Designing a minibinder against a carboxymuconolactone decarboxylase-like protein

The target, a carboxymuconolactone decarboxylase-like domain-containing protein from Neisseriales: MADYKNSDKYKAGIKLMQEKYEQSVIDSVDKGLYEFSPELADLVVSHGMAEVWGEKTSSLALKDKEMLIAAALIAQGGCDEEFEGHIYNSLSVGNSKQQIKEMLILLTLYVGVPKVLAKLPYVQKAFKKFDDSKLNK

The starting design, an 87-residue helical minibinder: LEPIDEETAKGMYVVLLHPEDADPAEVKKVAAAIFRASVAQAKRENDPDVRKGTDMLAALVRYASAKAGDDDSATGGVLDDVAAYAN

Backbone model:
């Protein structure tokens, strides 16, 4: 069986995940998914993280990537918890609450008010979570 | 999808996030306009998030109407439209 964990790309993917996620999320992939299918875990870590989030999109700042993904999730619909996570990450990598609010306003022109409104509770949850993280540091 | 003007979109954010901080009559006016556009979108798009957002707009119209008083003339009978949408 191939040993994906020892590749430079897989290690780089794990390092990027450590910058973005709690260890329990990392373990769910690096231990949980890896045990089920090393090949799927390698796709997530080496391709998804190291290549796509990392080396092949390095000219896009993390703050821009997070805003693009949040906008795409609003347009797609569903994925509420993932969307909330990306709003939290967007704040963590340097976007402001005002910038996120302006993204929401802009998107009403392109996807319609109700699609944006359906995501608003998750924006509020992410804002509260972020404020709480600053107070508890 | 038909755009709304930028001024209406900016007012929407304040009204939707902090309706208690705004004049109930203004909340009702903004919510009524957005609600009608959202019903039209729900008829065009079979999308659960469009329906969920339209339901939230209907609730906002009812809330603002309760606070602003019974006169529905300024919004062209939007409470009738809300009742029709709900059934």
């Amino acid at each position: 069986m191939a040993d994906y964990k020892n590749s430079d790309k897989y290690k780089a993917g794990i390092k990027l995940m450590q910058e973005k996620y709690e260890q329990s999320v990392i373990d769910s992939v690096d231990k949980g998914l890896y045990e089920f299918s090393p090949e799927l875990a390698d796709l997530v870590v080496s391709h998804g993280m190291a290549e796509v989030w990392g080396e092949k999109t390095s000219s896009l700042a993390l703050k821009d990537k997070e805003m693009l993904i949040a906008a795409a999730l609003i347009a797609q619909g569903g994925c509420d918890e993932e969307f909330e996570g990306h709003i939290y990450n967007s704040l963590s990598v340097g976007n402001s609450k005002q910038q996120i609010k302006e993204m929401l306003i802009l998107l009403t022109l392109y996807v319609g008010v109700p699609k944006v409104l359906a995501k608003l509770p998750y924006v509020q949850k992410a804002f509260k979570k972020f404020d709480d993280s600053k107070l508890n540091k | 999808l038909e755009p709304i003007d930028e001024e209406t979109a900016k007012g929407m954010y304040v009204v939707l996030l902090h309706p208690e901080d705004a004049d109930p009559a203004e909340v009702k006016k903004v919510a009524a306009a957005i609600f009608r556009a959202s019903v039209a979108q729900a008829k065009r798009e079979n999308d659960p998030d469009v329906r969920k957002g339209t339901d939230m707009l209907a609730a906002l119209v009812r809330y603002a109407s309760a606070k602003a008083g019974d006169d529905d003339s300024a919004t062209g009978g939007v409470l009738d439209d809300v009742a029709a949408y709900a059934n």

The site is mostly helical. Target residues V113, P114, L117, A118, L120 and P121 form a nonpolar patch, with charged K115, K119 and D80 nearby. The binder's first helix initially reaches toward target K101 and I105, its second meets V113 and P114, and its third lies over P114 through P121. All structures and binding outcomes here are computed, not measured. Each trial modifies the working design, meaning the best one so far, and replacements always name binder residues.

Trial 1. I4→V with Y13→F: the prediction is a wash. Position 4, in the opening loop, only grazes the target with either side chain. In the first helix, F13 rests against target K101 and I105 just as the tyrosine does, suggesting that the hydroxyl adds little there. The starting sequence remains the working design.

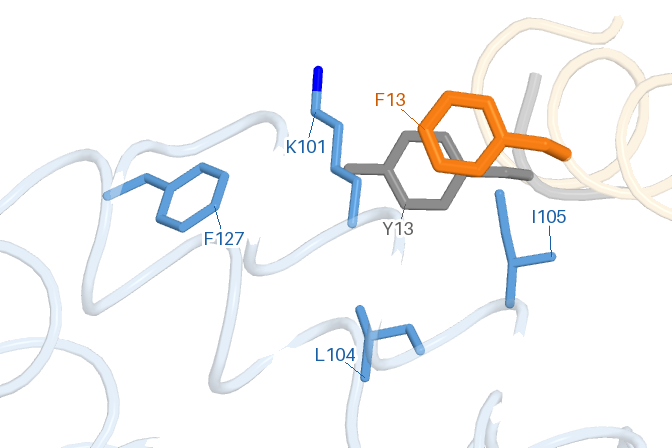
Y13→F beside target K101, L104, I105 and F127, with the old side chain gray, the new one orange and the target's residues blue. In every panel, a dashed line is a polar contact in that particular model; a bond that most other predictions lack is treated as absent in the text.

Trial 2. Against the working design, the variant with L17→F, S38→T and D47→E is predicted to lose on affinity. Beforehand, loop residue L17 touches target L120, S38 in the second helix sits against P114, and loop residue D47 forms a salt bridge with K115. All three side chains grow, which could disturb the fit, but the variant has no reliable pose to show how. None is kept.

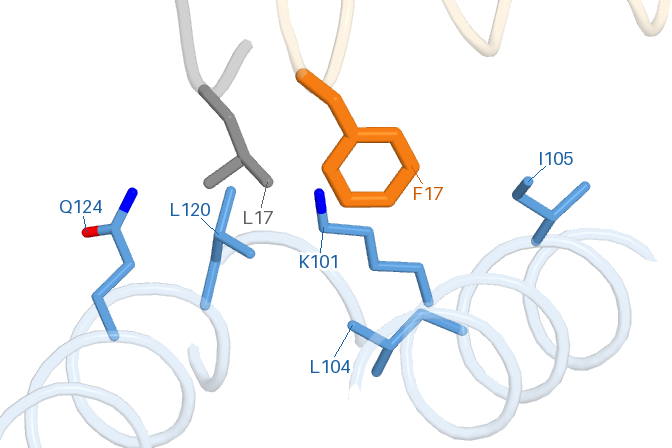
L17→F with target K101, L104, I105, L120 and Q124.

Trial 3. Following D47→E, G53→K and M56→F, the target is expected to be bound far worse than by the working design. In the third helix, G53 skims target P114, L117 and A118, while M56 lies on L117 and P121. A long lysine or rigid ring might crowd that surface, and glutamate might misplace the charge that pairs with K115. With no trustworthy pose, these remain guesses, and all three are dropped.

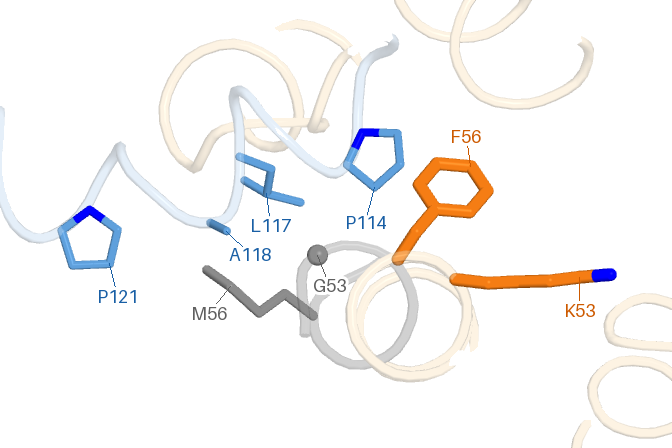
M56→F and G53→K, laid onto the earlier design's pose, with target P114, L117, A118 and P121.

Trial 4. Introduced into the working design, L17→A and L57→H produce a large predicted loss in binding. The two leucines contact target L120 and L117, respectively. Alanine has less reach, and histidine brings a polar ring to a greasy spot under the third helix. Either could matter, but the variant cannot be placed with confidence, so both leucines stay.

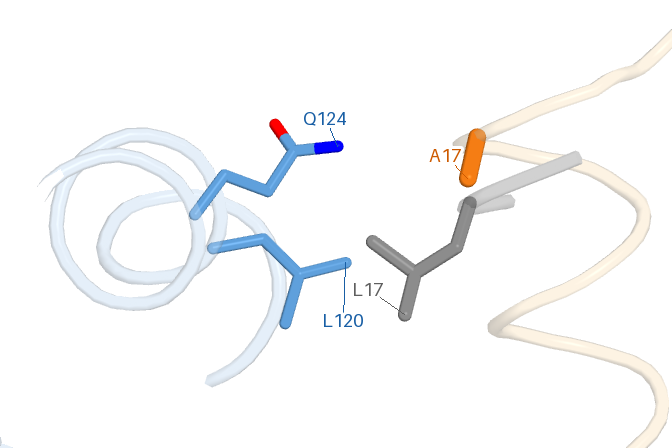
L17→A, laid onto the earlier design's pose, with target L120 and Q124.

Trial 5. P3→E with G53→N: a large impairment is predicted. P3, in the opening loop, has no stable contact, whereas G53 lies close to the nonpolar patch. Again the pose is uncertain and the variant is set aside. Both variants that put a polar side chain at 53 fare badly, hinting at little room for one, though neither tests it alone.

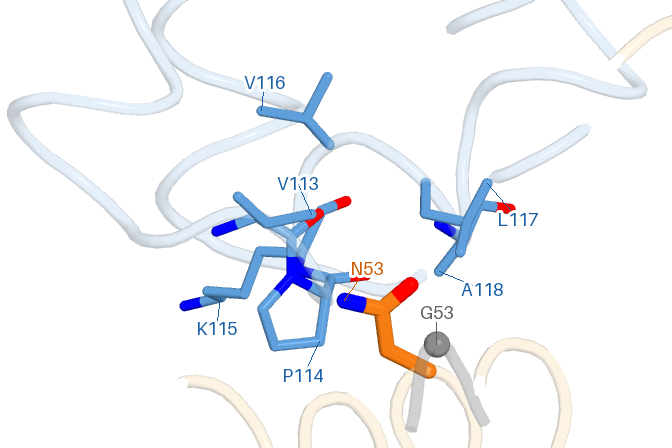
G53→N, laid onto the earlier design's pose, with target V113, P114, K115, V116, L117 and A118.

Trial 6. Against the working design, the A64→L variant wins on predicted affinity by a wide margin. Neither residue at this third-helix position makes a lasting target contact, but the whole pose shifts. Binder M12 leaves target T108 and V113 for L117 and L120, E7 gains a backbone hydrogen bond to Q124, and Y13 loses K101. Perhaps leucine alters how the binder's own helices pack, seating the first one differently. A64→L enters the working design.

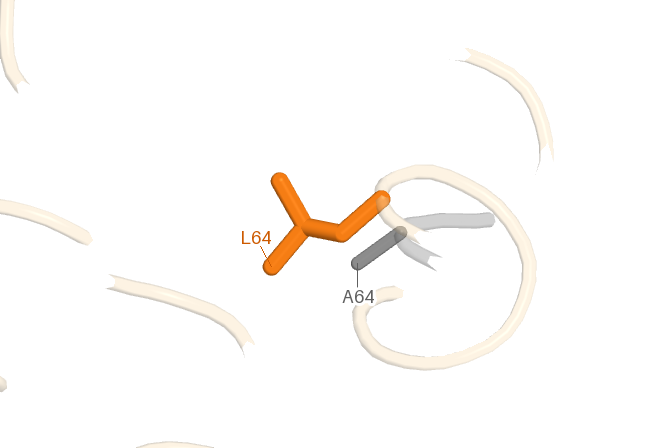
A64→L, with no target residue close enough to be drawn.

Trial 7. Following A83→D, the target should be bound about as well as by the working design, according to the prediction. This fourth-helix position has no regular contact with the target before or after, so the added charge has no evident partner there. A83 stays.

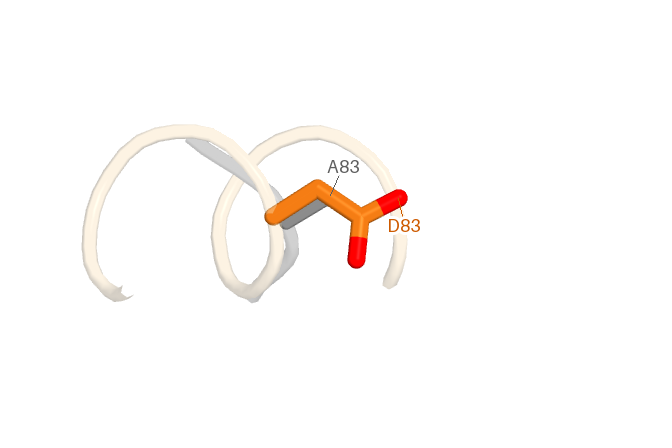
A83→D, with no target residue near enough to appear.

Trial 8. Introduced into the working design, D49→M produces a large loss in predicted binding. D49, in the third helix, touches target G77 and A118, hydrogen-bonds to the backbone of G78 and forms a salt bridge with K119. Methionine keeps the G77 and A118 contacts and adds K115, but loses both polar interactions. Those apparently outweigh any cost of aspartate sitting near the negative D80 of the target. D49 is retained.

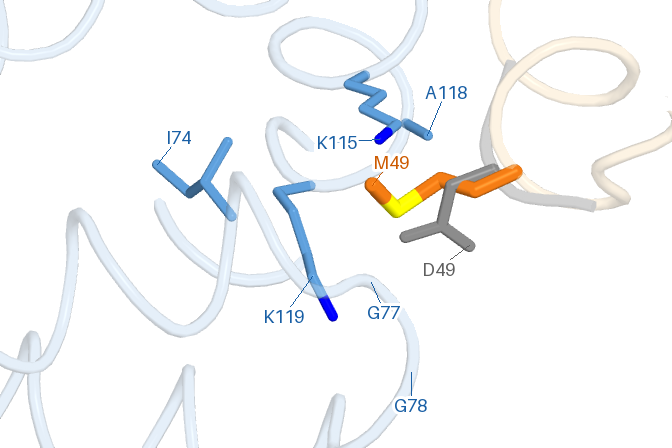
D49→M with target I74, G77, G78, K115, A118 and K119.

Trial 9. L17→G with A68→L: the prediction is an improvement. In the shifted pose, L17 leans on target I105, which glycine only brushes. Position 68, in the third helix, stays out of steady contact. The visible gain is at binder V15, which now nestles against target L104 and L120. A more flexible loop or altered internal packing could let the first helix settle there, but the credit cannot be divided. Both replacements are carried forward.

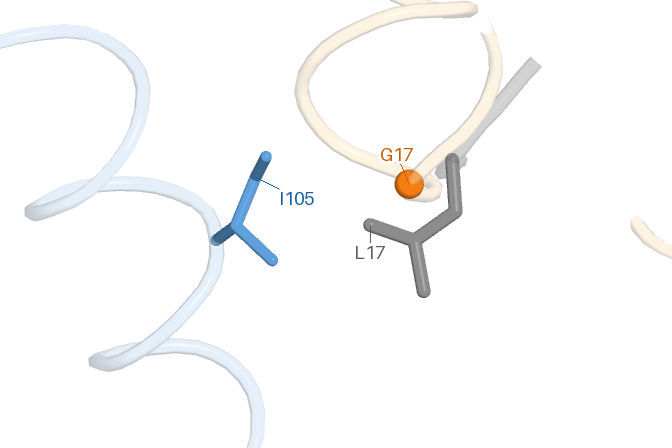
L17→G with target I105.

Trial 10. Against the working design, the P24→L variant ties on predicted affinity. Proline and leucine differ greatly in the backbone shapes they allow, but at this spot in the second helix neither engages the target consistently. The working design keeps P24.

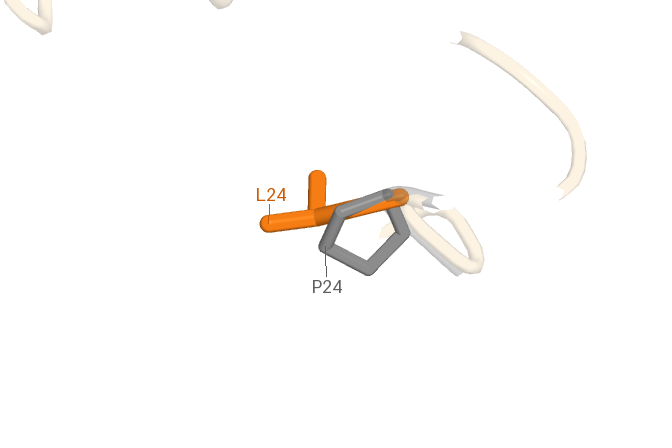
P24→L, with no target residue within drawing distance.

Trial 11. Following E7→K, I34→K and Q41→R, the target is predicted to be bound better than by the working design. K7 preserves the backbone hydrogen bond to target Q124 and adds packing against it. K34 still lies on V113, plausibly through the nonpolar stem of its side chain. Q41 has come to make only glancing contact with P114, whereas the longer arginine hydrogen-bonds to the backbone of V111. Binder L16 and L57 also pick up V113. All three replacements are adopted, with their individual shares unknown.

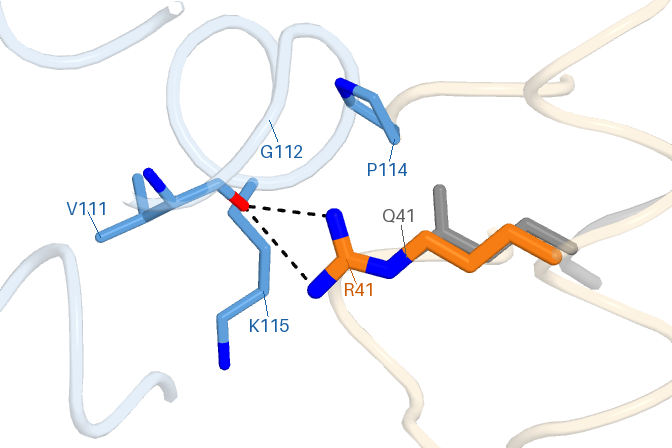
Q41→R with target V111, G112, P114 and K115.

Trial 12. Introduced into the working design, K52→A produces no net change in predicted binding. K52, in the third helix, rests on target A118 and hydrogen-bonds to its backbone. Alanine gives up the bond and most of the contact, so these seem to contribute little overall. With nothing gained, K52 stays.

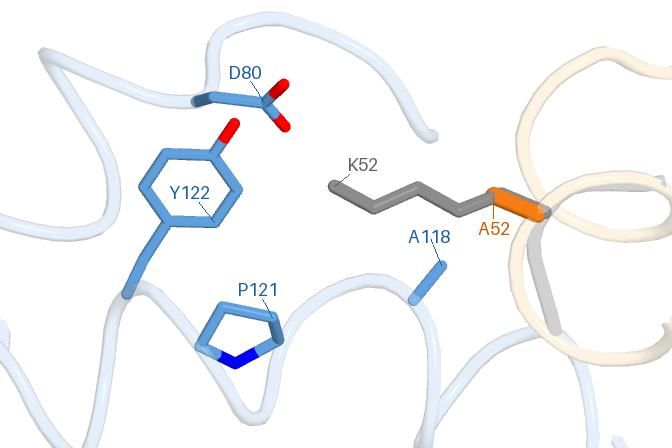
K52→A with target D80, A118, P121 and Y122.

Trial 13. K52→R: a probable wash, by prediction. Arginine maintains both interactions with target A118 and adds a salt bridge to D80, but also brings its positive charge near K119. Attraction and repulsion may cancel, although the alanine result suggests more simply that this position has little influence. The working design is unchanged.

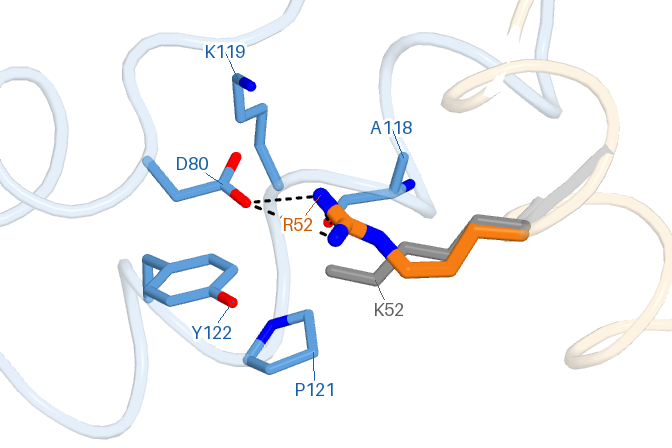
K52→R with target D80, A118, K119, P121 and Y122.

Trial 14. Against the working design, the variant with L16→V, R41→V and K52→I is expected to lose on affinity. The shorter V16 scarcely reaches target V113, and V41 forfeits the hydrogen bond to V111. I52 still touches A118 but without a hydrogen bond. Binder D49 is no longer close to target D80, evidently too little relief to compensate. Since 52 tolerates alanine, positions 16 and 41 are the likelier causes. The variant is discarded.

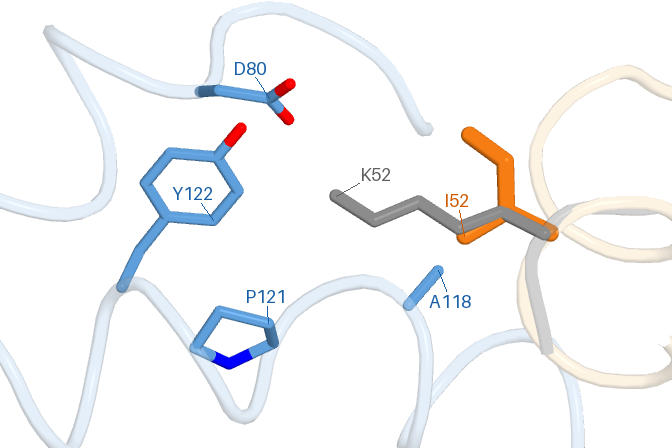
K52→I with target D80, A118, P121 and Y122.

Trial 15. Following S38→K and R41→Y, the target is predicted to be bound far worse than by the working design. The small serine fits against target P114 and the arginine reaches V111, but neither new side chain holds a contact. Binder V50 also loses P114 and K115. Bulk at 38 may push this part of the binder away, though the effect cannot be separated from losing arginine. Neither replacement is kept.

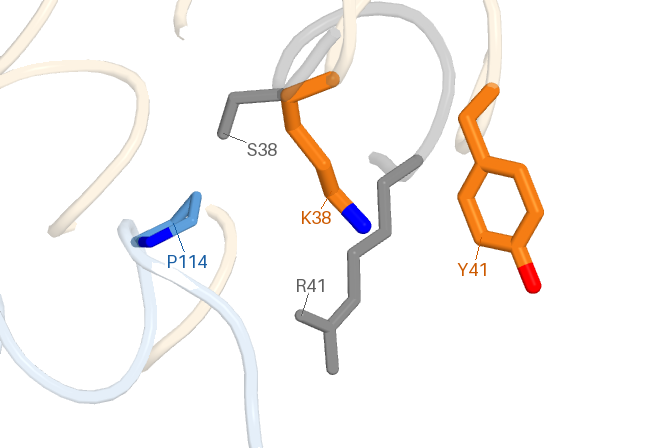
R41→Y and S38→K with target P114, the old binder laid onto the new pose.

Trial 16. Introduced into the working design, D49→E and V50→S produce a large predicted loss in binding. Glutamate retains the hydrogen bond to target G78 and adds contact with K115, but misses the K119 salt bridge while remaining near D80. Serine hardly touches P114 and K115, which valine covers, and binder D47 loses its salt bridge to K115. Keeping the charge at 49 may not suffice without the right length, though V50→S could account for much of the loss. Both are rejected.

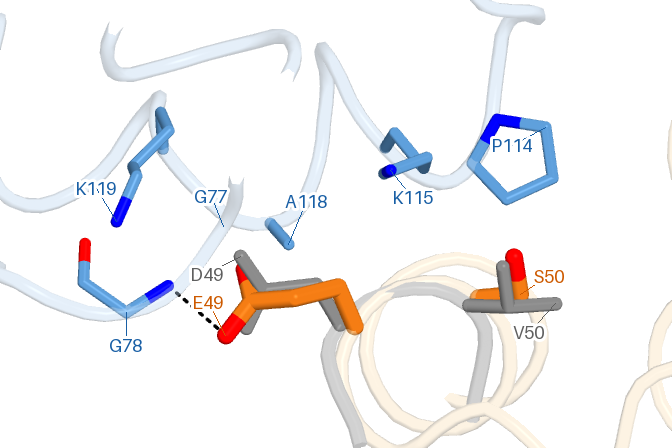
D49→E and V50→S with target G77, G78, P114, K115, A118 and K119.

The best design overall comes from trial 11 and carries E7→K, L17→G, I34→K, Q41→R, A64→L and A68→L. Its modelled interface is confident, and its predicted binding is far better than that of the start.

Its sequence: LEPIDEKTAKGMYVVLGHPEDADPAEVKKVAAAKFRASVARAKRENDPDVRKGTDMLAALVRYLSAKLGDDDSATGGVLDDVAAYAN

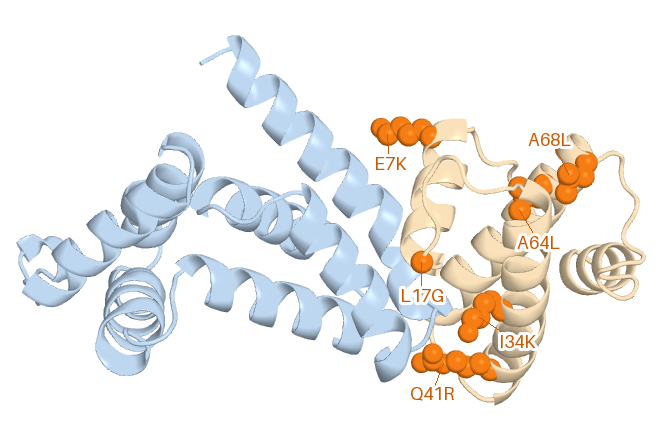
The whole final complex, with the target pale blue, the binder pale orange and the side chains that differ from the start as orange spheres.

The predictions favor a binder that covers the target's nonpolar patch with aliphatic side chains. Binder M12, V15, M56 and L57 surround target L117, L16 and L57 meet V113, and V50 covers P114 and K115. Leucine at 64 is favored despite making no steady target contact, and glycine at 17 with leucine at 68 helps as a pair.

Around that patch, the predictions favor well-placed polar groups. The clearest case is aspartate at binder position 49, engaging target G78 and K119. The best design also pairs D47 with target K115 and R41 with the V111 backbone, and sets K7 against Q124 and K34 against V113, though none of these is tested alone. Position 52 accepts lysine, arginine or alanine about equally.

The predictions argue against trading the polar contacts at 49 for nonpolar packing. More tentatively, since the evidence comes from combined replacements, they argue against enlarging S38 or G53, lengthening D47, shortening L16, removing R41, putting a ring at 56, or placing polar side chains at 50 and 57.